Interviewer: A lysine among aromatic side chains marks this site on a putative acetyltransferase from Myxococcota.

The target sequence is: MNAKLDVGLALRPMIEADLPAKVRWANDPRVNEWIGFLERVDLEGTRRWFAGQREDPRITLMTITLDGRAIGYAKLAHGPGPDEGQYCGLAIGEPEYWGRGLGKQAAAEVLRLAFETLGWRRLWGYWPGWNARSIGLHEKLGFVREGQAAHTRRHADGSEHAVWVLAAYASPPS

The starting minibinder, 64 residues long, is: MSKEILEKAVEYVKERIKGSRADDITRDDLDFIVDEFGEQYGPDAETVEELKKKLRKLFGLKKR

Backbone model:
Amino acid sequence: MNAKLDVGLALRPMIEADLPAKVRWANDPRVNEWIGFLERVDLEGTRRWFAGQREDPRITLMTITLDGRAIGYAKLAHGPGPDEGQYCGLAIGEPEYWGRGLGKQAAAEVLRLAFETLGWRRLWGYWPGWNARSIGLHEKLGFVREGQAAHTRRHADGSEHAVWVLAAYASPPS
Amino acid sequence: MSKEILEKAVEYVKERIKGSRADDITRDDLDFIVDEFGEQYGPDAETVEELKKKLRKLFGLKKR
């Protein structure tokens, strides 16, 4: 008997059937606080966006599943250097799953994807300075702060904050 | 590309860089912001690439 696939958290390529859930997540104020969209999105626009993502060979766009159910997504983009990529975003879009360590598990799977599957040596991204929880989570996963972006972000309370560049590196072969 | 989508993209980028020095914004920073705009407003991929080109020119950005 072959080993069964364990149920739990996994990444798989995003498919068109995921897009209604993605729209729901972006339009839920609890989730959008972290996604940061200024206006409601619709399915037609999201389908156009998704079509462009599929055609772009630099883009890796994954659905996060828990027991086969779509609960979020993550996006990576190859570049700007040949052996690095950008961590564009990660979201758990179902608030009922927050507080269970699933964001950290998903981020760990993103690291494995970037370094083991995509073969990159560096994964970097932008974090607004007020997002201490996400910065701390990613530091525990091995990300280090490498400086500030040239741009800043204004928080909803009007305060201006640095945007940190965090990066993680593939382990050297031994 | 419609005049309306261009105007929305310009305003989106201006808001994102409001607290920054314009001279400090790189081409990579701009491309990231335009990709965020694209995910939110849903123009097609050709339009997103055209926006990147136009906005690089509009904001006077140099290659990095």
């Amino acid at each position: 008997m072959n080993a069964k696939l364990d149920v739990g958290l996994a990444l798989r390529p995003m498919i068109e059937a995921d897009l209604p859930a993605k729209v729901r997540w972006a339009n839920d104020p609890r989730v959008n606080e972290w996604i940061g969209f200024l206006e409601r999105v619709d399915l037609e626009g999201t389908r156009r966006w998704f079509a462009g993502q599929r055609e772009d060979p630099r883009i890796t766009l994954m659905t996060i599943t828990l027991d086969g159910r779509a609960i979020g997504y993550a996006k990576l983009a190859h570049g700007p250097g040949p052996d690095e990529g950008q961590y564009c975003g990660l979201a758990i879009g179902e608030p009922e799953y927050w507080g269970r360590g699933l964001g950290k598990q998903a981020a760990a799977e993103v690291l494995r994807l970037a370094f083991e599957t995509l073969g990159w040596r560096r994964l970097w991204g932008y974090w607004p300075g007020w997002n201490a929880r996400s910065i701390g989570l990613h530091e525990k996963l091995g990300f280090v702060r490498e400086g500030q972006a040239a741009h800043t972000r204004r928080h909803a309370d009007g305060s201006e904050h640095a945007v940190w560049v965090l990066a993680a590196y593939a382990s050297p072969p031994s | 590309m419609s005049k309306e989508i261009l105007e929305k993209a310009v305003e989106y980028v201006k808001e994102r860089i409001k607290g920054s020095r314009a001279d400090d914004i790189t081409r990579d920073d701009l491309d990231f912001i335009v990709d965020e705009f694209g995910e939110q407003y849903g123009p097609d991929a050709e339009t997103v690439e055209e926006l990147k080109k136009k906005l690089r020119k509009l904001f006077g950005l140099k290659k990095r």

How are mutations judged?

Designer: Structures and outcomes alike are computed, by comparing predicted interfaces, rather than measured. Each trial mutates the parent, the best design so far, and is compared with it.

Interviewer: The binder's loop residue Lys18 grazes target Arg154. What does Lys18Arg do?

Designer: It is predicted to be harmless but brings no gain, so the parent stays. The arginine sits near the like charge of Arg154, while binder Arg16 gains a hydrogen bond to the target's Gly36 backbone and binder Phe32 loses contact with target Gln86. These shifts may cancel.

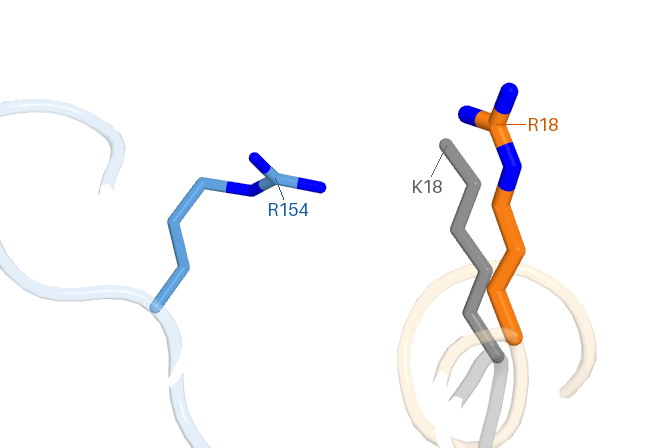
Lys18Arg beside target Arg154, with the old side chain gray, the new one orange and target residues blue. Each close-up shows one of several predicted models, with close polar atoms joined by dashes; the description keeps to bonds found in a majority of the models.

Interviewer: And Asp29Arg/Lys52Arg? Asp29, in helix 2, hydrogen-bonds to target Tyr126, and Lys52, in helix 3, lies near target Arg58.

Designer: The pair is predicted to be very harmful, leaving the binder without a reliable placement. Reversing the charge at 29 may be responsible, but neither mutation is isolated.

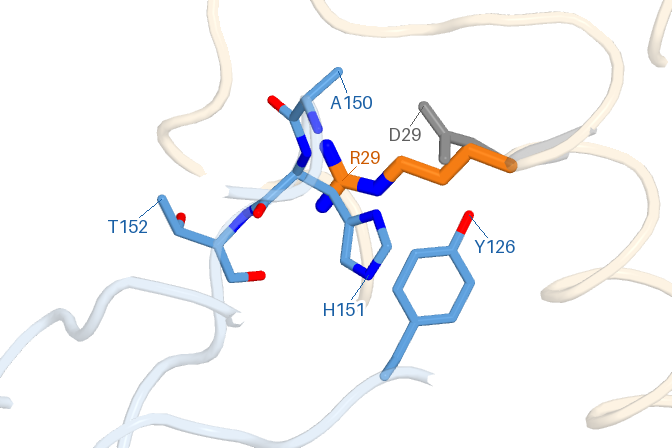
Asp29Arg overlaid on the parent's pose, near target Tyr126 and His151.

Interviewer: Binder Glu39, in helix 2, forms a salt bridge with target Lys22, hydrogen-bonds to Tyr73 and rests against Phe37 and Trp49. Binder Glu49, in helix 3, has no consistent contact. What about Glu39Lys/Glu49Leu?

Designer: This is predicted to be severely harmful, and no clear binding mode emerges. A lysine facing Lys22 would plausibly turn attraction into repulsion, though the leucine could contribute.

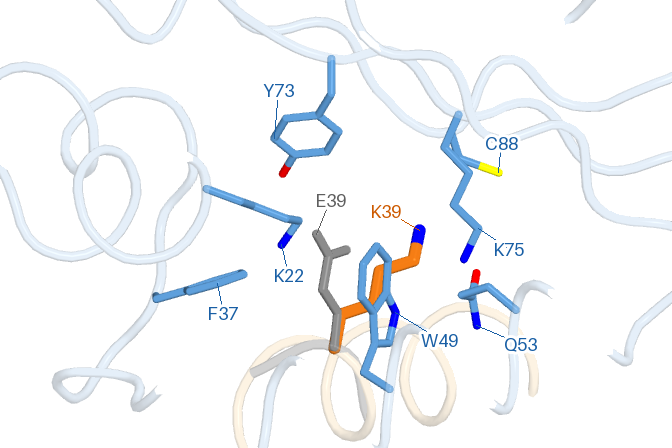
Glu39Lys overlaid on the parent's pose, near target Lys22, Phe37, Trp49 and Tyr73.

Interviewer: Glu39Lys/Gln40Met changes that glutamate and its helix neighbor, which touches target Phe37 and Leu38 and hydrogen-bonds to the target backbone at Leu38 and Glu39. What happens?

Designer: It is predicted to be very harmful, with the docking uncertain. Besides the charge reversal, methionine lacks glutamine's hydrogen-bonding amide, so either change could matter.

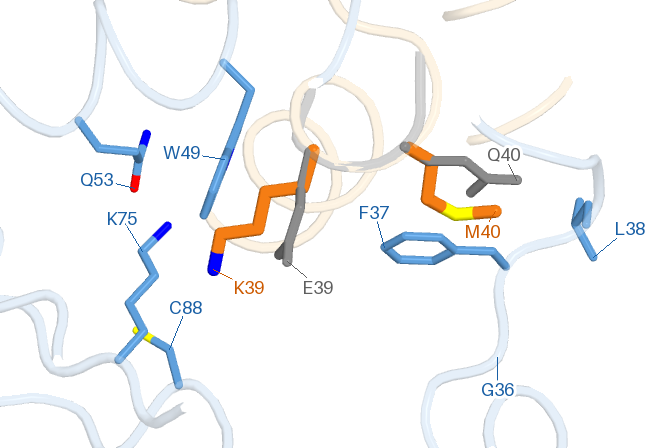
Glu39Lys/Gln40Met overlaid on the parent's pose, near target Phe37, Leu38 and Trp49.

Interviewer: What of Gly42Trp, in the loop after helix 2? The glycine's backbone hydrogen-bonds to target Arg48.

Designer: Even alone, it is predicted to be highly harmful. The binder finds no convincing position, perhaps because this turn needs glycine's flexibility or has no room for a large ring.

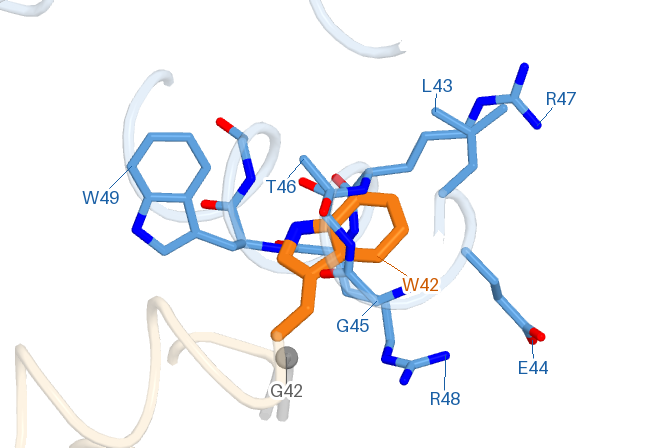
Gly42Trp overlaid on the parent's pose, near target Gly45, Arg48 and Trp49.

Interviewer: Arg16, in helix 1, leans against target Arg153 despite their shared charge. How does Arg16Leu fare?

Designer: It is predicted to be harmful. Leu16 makes a backbone hydrogen bond to target Thr152, but the Arg153 contact goes, as does binder Phe32's contact with target Gln86. The arginine's packing may be worth more than its repulsion costs.

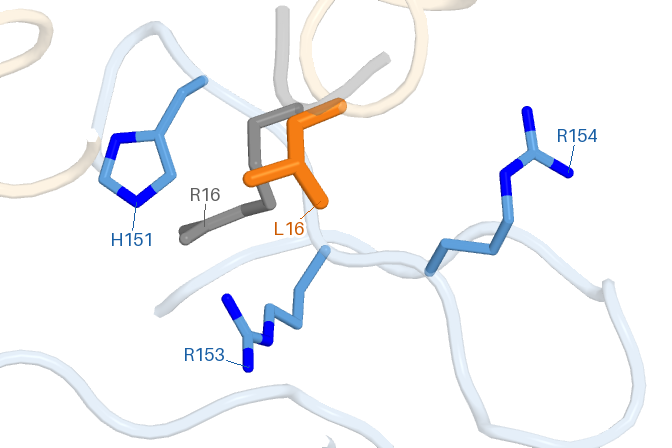
Arg16Leu beside target His151, Arg153 and Arg154.

Interviewer: Glu39Asp/Pro43Gln shortens the acid paired with target Lys22 and replaces a loop proline that brushes target Arg48. The result?

Designer: Together they are predicted to be very harmful, giving no dependable complex. Aspartate may fall short of Lys22 and Tyr73, or losing proline may loosen the loop.

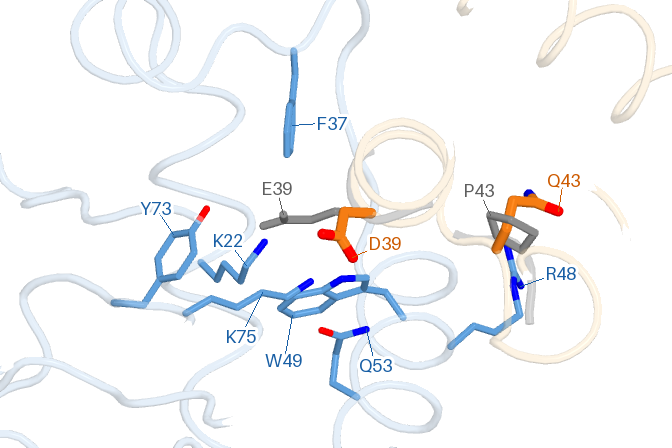
Glu39Asp/Pro43Gln overlaid on the parent's pose, near target Lys22, Arg48 and Tyr73.

Interviewer: And Glu39Phe/Gly42Trp, at the positions that engage target Lys22 and Arg48?

Designer: That is predicted to be severely harmful, with the placement unresolved. Gly42Trp does such damage alone, so this says little about the phenylalanine.

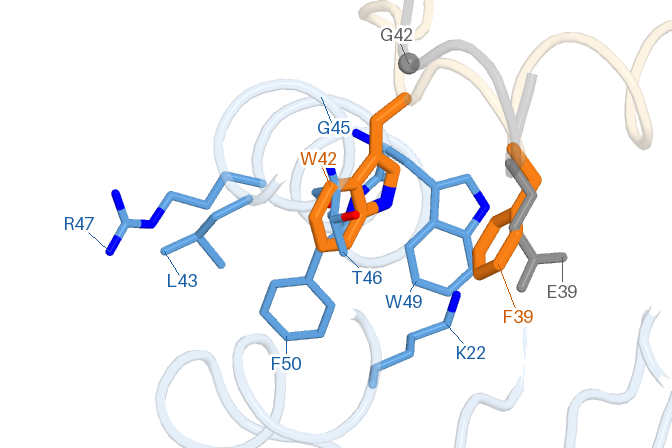
Glu39Phe/Gly42Trp overlaid on the parent's pose, near target Lys22, Gly45 and Trp49.

Interviewer: Asp24Glu/Asp44Glu lengthens loop acids that skim target Ala150 and Arg48, respectively. What follows?

Designer: The change is predicted to be harmless, about level with the parent, which is kept. Glu44 now rests against Arg48, Glu24 remains peripheral, and binder Arg16 adds a backbone hydrogen bond to target Thr152. These additions seem to count for little.

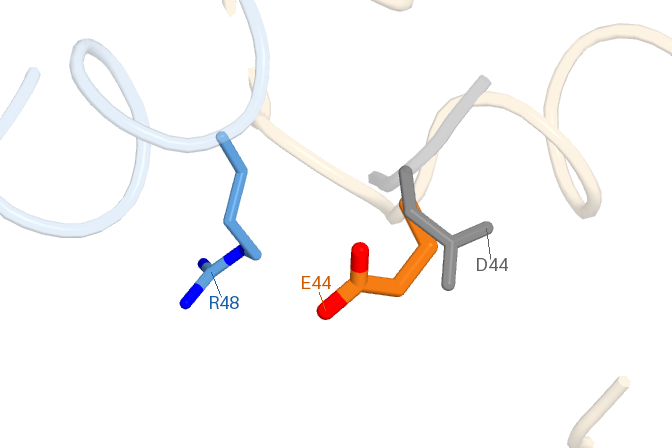
Asp44Glu beside target Arg48.

Interviewer: What does Glu39Arg do by itself, where the glutamate meets target Lys22 and the surrounding rings?

Designer: It is predicted to be very harmful, and the binder has no settled pose. This isolates position 39, suggesting that a long positive side chain cannot replace the acid beside Lys22.

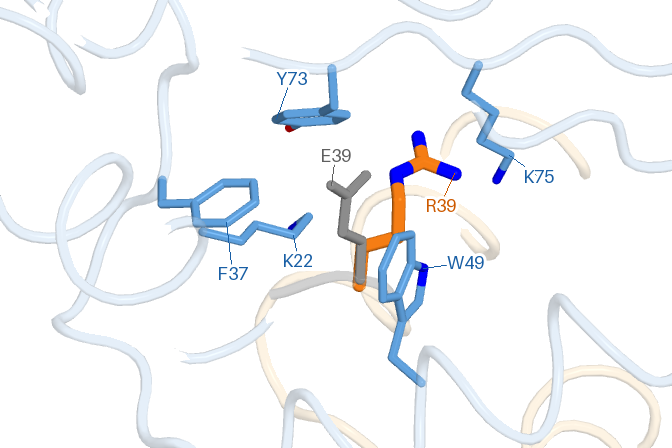
Glu39Arg overlaid on the parent's pose, near target Lys22, Phe37, Trp49 and Tyr73.

Interviewer: How about Asp29Asn, at the hydrogen bond to target Tyr126?

Designer: This small swap is predicted to be highly harmful, leaving no trustworthy docking. Asparagine keeps the size but drops the charge, so the carboxylate probably matters.

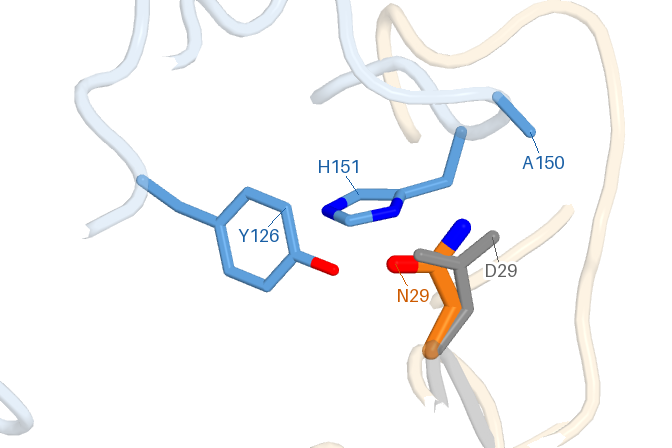
Asp29Asn overlaid on the parent's pose, near target Tyr126, Ala150 and His151.

Interviewer: And Asp29Glu, at that same Tyr126 contact?

Designer: It is predicted to be helpful and becomes the parent. Glu29 nestles against target Tyr126, Ala149, Ala150 and His151, hydrogen-bonding to the Ala150 and His151 backbone and to the histidine side chain. The extra methylene apparently lets the carboxylate reach this loop. Binder Arg16 also gains a hydrogen bond to the target's Gly36 backbone.

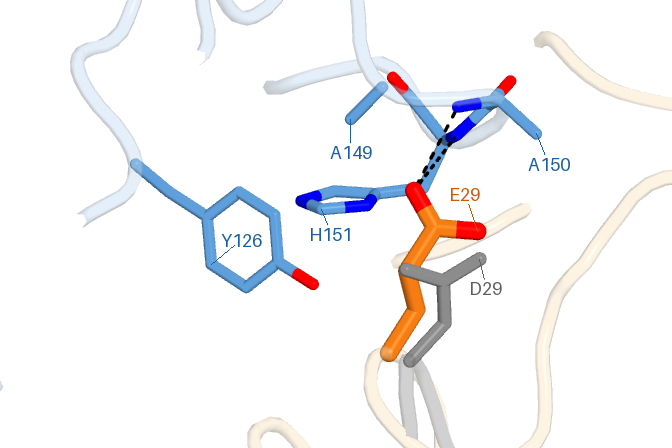
Asp29Glu beside target Tyr126, Ala149, Ala150 and His151.

Interviewer: Phe32, in helix 2, lies against target Tyr126. What comes of Phe32His?

Designer: It is predicted to be very harmful, although histidine keeps that contact and hydrogen-bonds to target Gln86. This patch of sheet probably prefers a larger, nonpolar ring, since burying a polar one means stripping away its water.

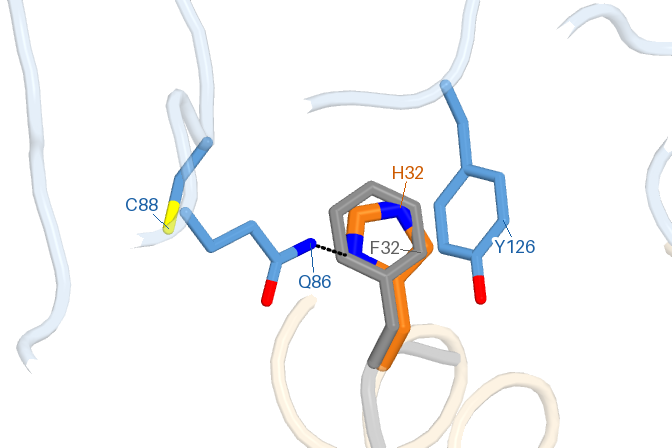
Phe32His beside target Gln86, Cys88 and Tyr126.

Interviewer: Glu29Gln/Lys52Glu alters the acid bonded to the target's His151 loop and the lysine near target Arg58. How does it compare?

Designer: The combination is predicted to be strongly harmful. Gln29 still touches target Tyr126 and His151 but loses the hydrogen bonds, and Glu52 finds no lasting partner, though binder Asp35 gains a salt bridge with target Lys75. Lost charge at 29 is the likely cause, echoing Asp29Asn, but is not isolated here.

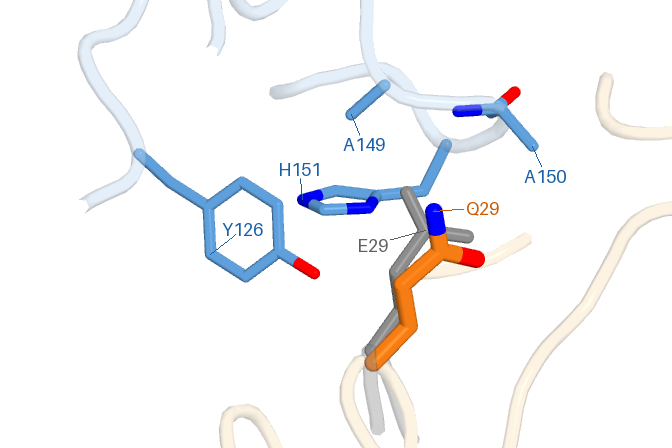
Glu29Gln beside target Tyr126, Ala149, Ala150 and His151.

Interviewer: Tyr41 ends helix 2 and rests on the target's own Glu39. What about Tyr41Asn?

Designer: It is predicted to be very harmful. Asn41 hydrogen-bonds to that glutamate and binder Glu15 gains contact with target Leu38, but these apparently cannot replace the ring's broad surface.

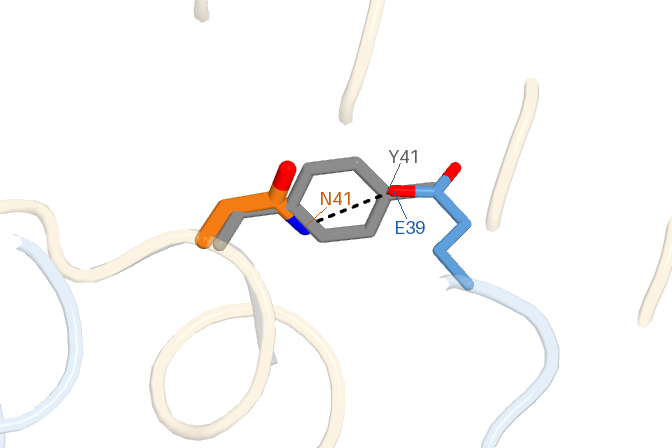
Tyr41Asn beside target Glu39.

Interviewer: Glu15, in helix 1, and Glu36, in helix 2, form salt bridges with target Arg154 and Arg153, respectively. What does Glu15Asp/Glu36Asp do?

Designer: Shortening both is predicted to be severely harmful. The binder shifts, and its Arg16 loses the bond to target Gly36. Asp15 keeps its bridge, whereas Asp36 merely grazes target Phe37, so lost reach at 36 is a plausible but unproven cause.

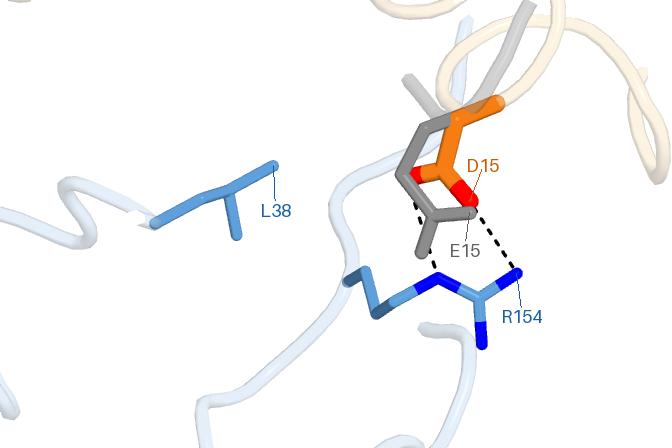
Glu15Asp beside target Leu38 and Arg154.

Interviewer: And Glu36Asp/Glu39Ala, at the bridges to target Arg153 and Lys22?

Designer: This is predicted to be very harmful, with no credible arrangement of the complex. Alanine cannot form a salt bridge and aspartate may be too short, but their effects cannot be separated.

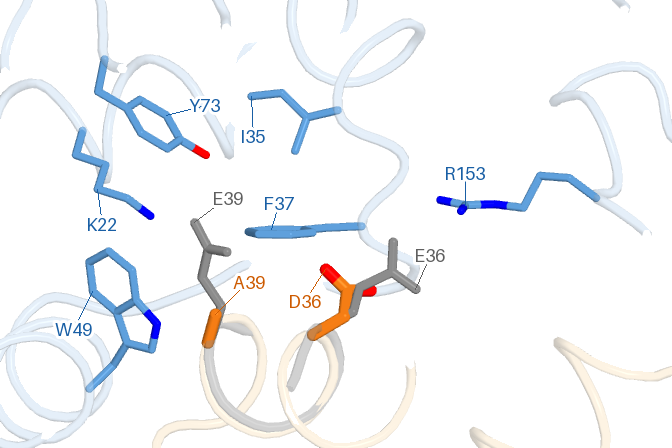
Glu36Asp/Glu39Ala overlaid on the parent's pose, near target Lys22, Phe37 and Arg153.

Interviewer: Loop residue Ile25 contacts target Ala150 and His151, while Asp28, in helix 2, brushes target Pro80 and Tyr126. What of Ile25Val/Asp28Ala?

Designer: The pair is predicted to be helpful and is carried forward. Val25 touches only Ala150, Ala28 has no consistent contact, and binder Arg16 loses its bond to target Gly36. The contacts do not explain the gain, and neither mutation can take sole credit.

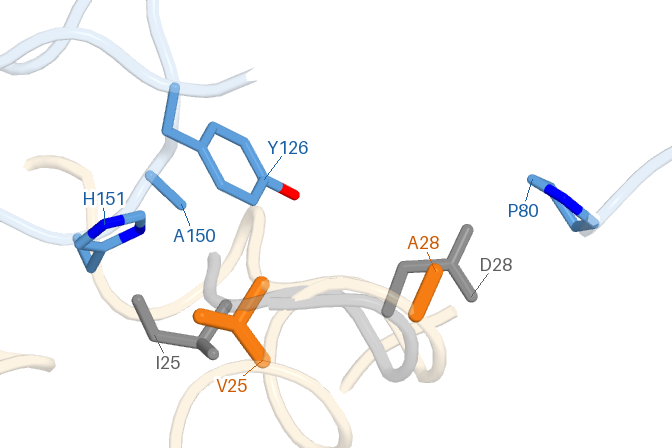
Ile25Val/Asp28Ala beside target Pro80, Tyr126, Ala150 and His151.

Interviewer: Asp24Gly/Glu39Lys replaces the loop acid skimming target Ala150 and the partner of target Lys22. How does it fare?

Designer: It is predicted to be highly harmful, and the binder cannot be placed reliably. That fits every other loss of binder Glu39, though the glycine may contribute.

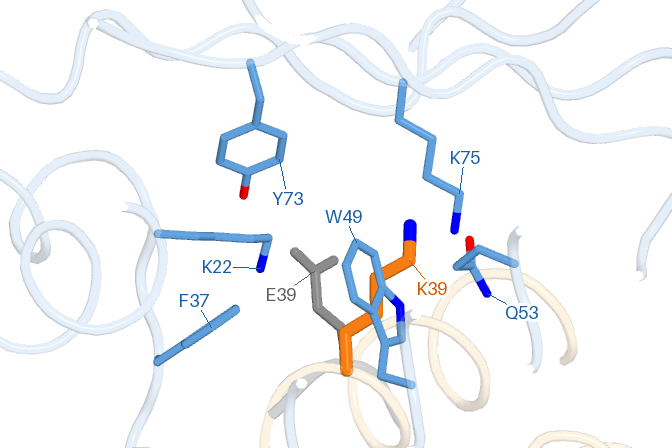
Glu39Lys overlaid on the parent's pose, near target Lys22, Phe37, Trp49 and Tyr73.

Interviewer: Which design is best overall?

Designer: The one carrying Ile25Val/Asp28Ala/Asp29Glu, which is predicted to be far better than the start and has a confidently modelled interface.

Its sequence is: MSKEILEKAVEYVKERIKGSRADDVTRAELDFIVDEFGEQYGPDAETVEELKKKLRKLFGLKKR

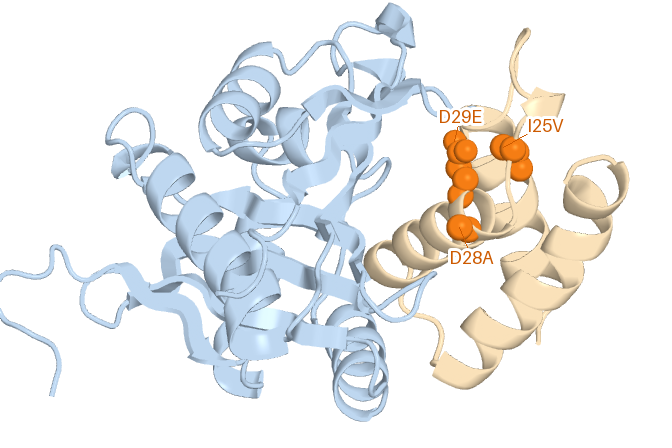
The final complex, with the target pale blue, the binder pale orange and the Ile25Val/Asp28Ala/Asp29Glu side chains as orange spheres.

Interviewer: What does this target want from a binder?

Designer: The predictions favor long acidic side chains along helix 2. Binder Glu29 reaches the target's Ala150 and His151 loop, Glu39 meets target Lys22 among the aromatic rings, and Glu36 pairs with target Arg153, although the evidence for 36 comes only from paired mutations.

They also favor aromatic packing, with binder Phe32 on target Tyr126 and binder Tyr41 on target Glu39. Gly42 and Arg16 are best retained, and probably Gln40 for its bond to the target backbone. Valine at 25 and alanine at 28 are favored as a pair.

They disfavor neutralizing, reversing or shortening the helix 2 glutamates that meet the target, putting tryptophan at 42, and trading the rings at 32 or 41 for smaller polar groups, even when a new hydrogen bond results.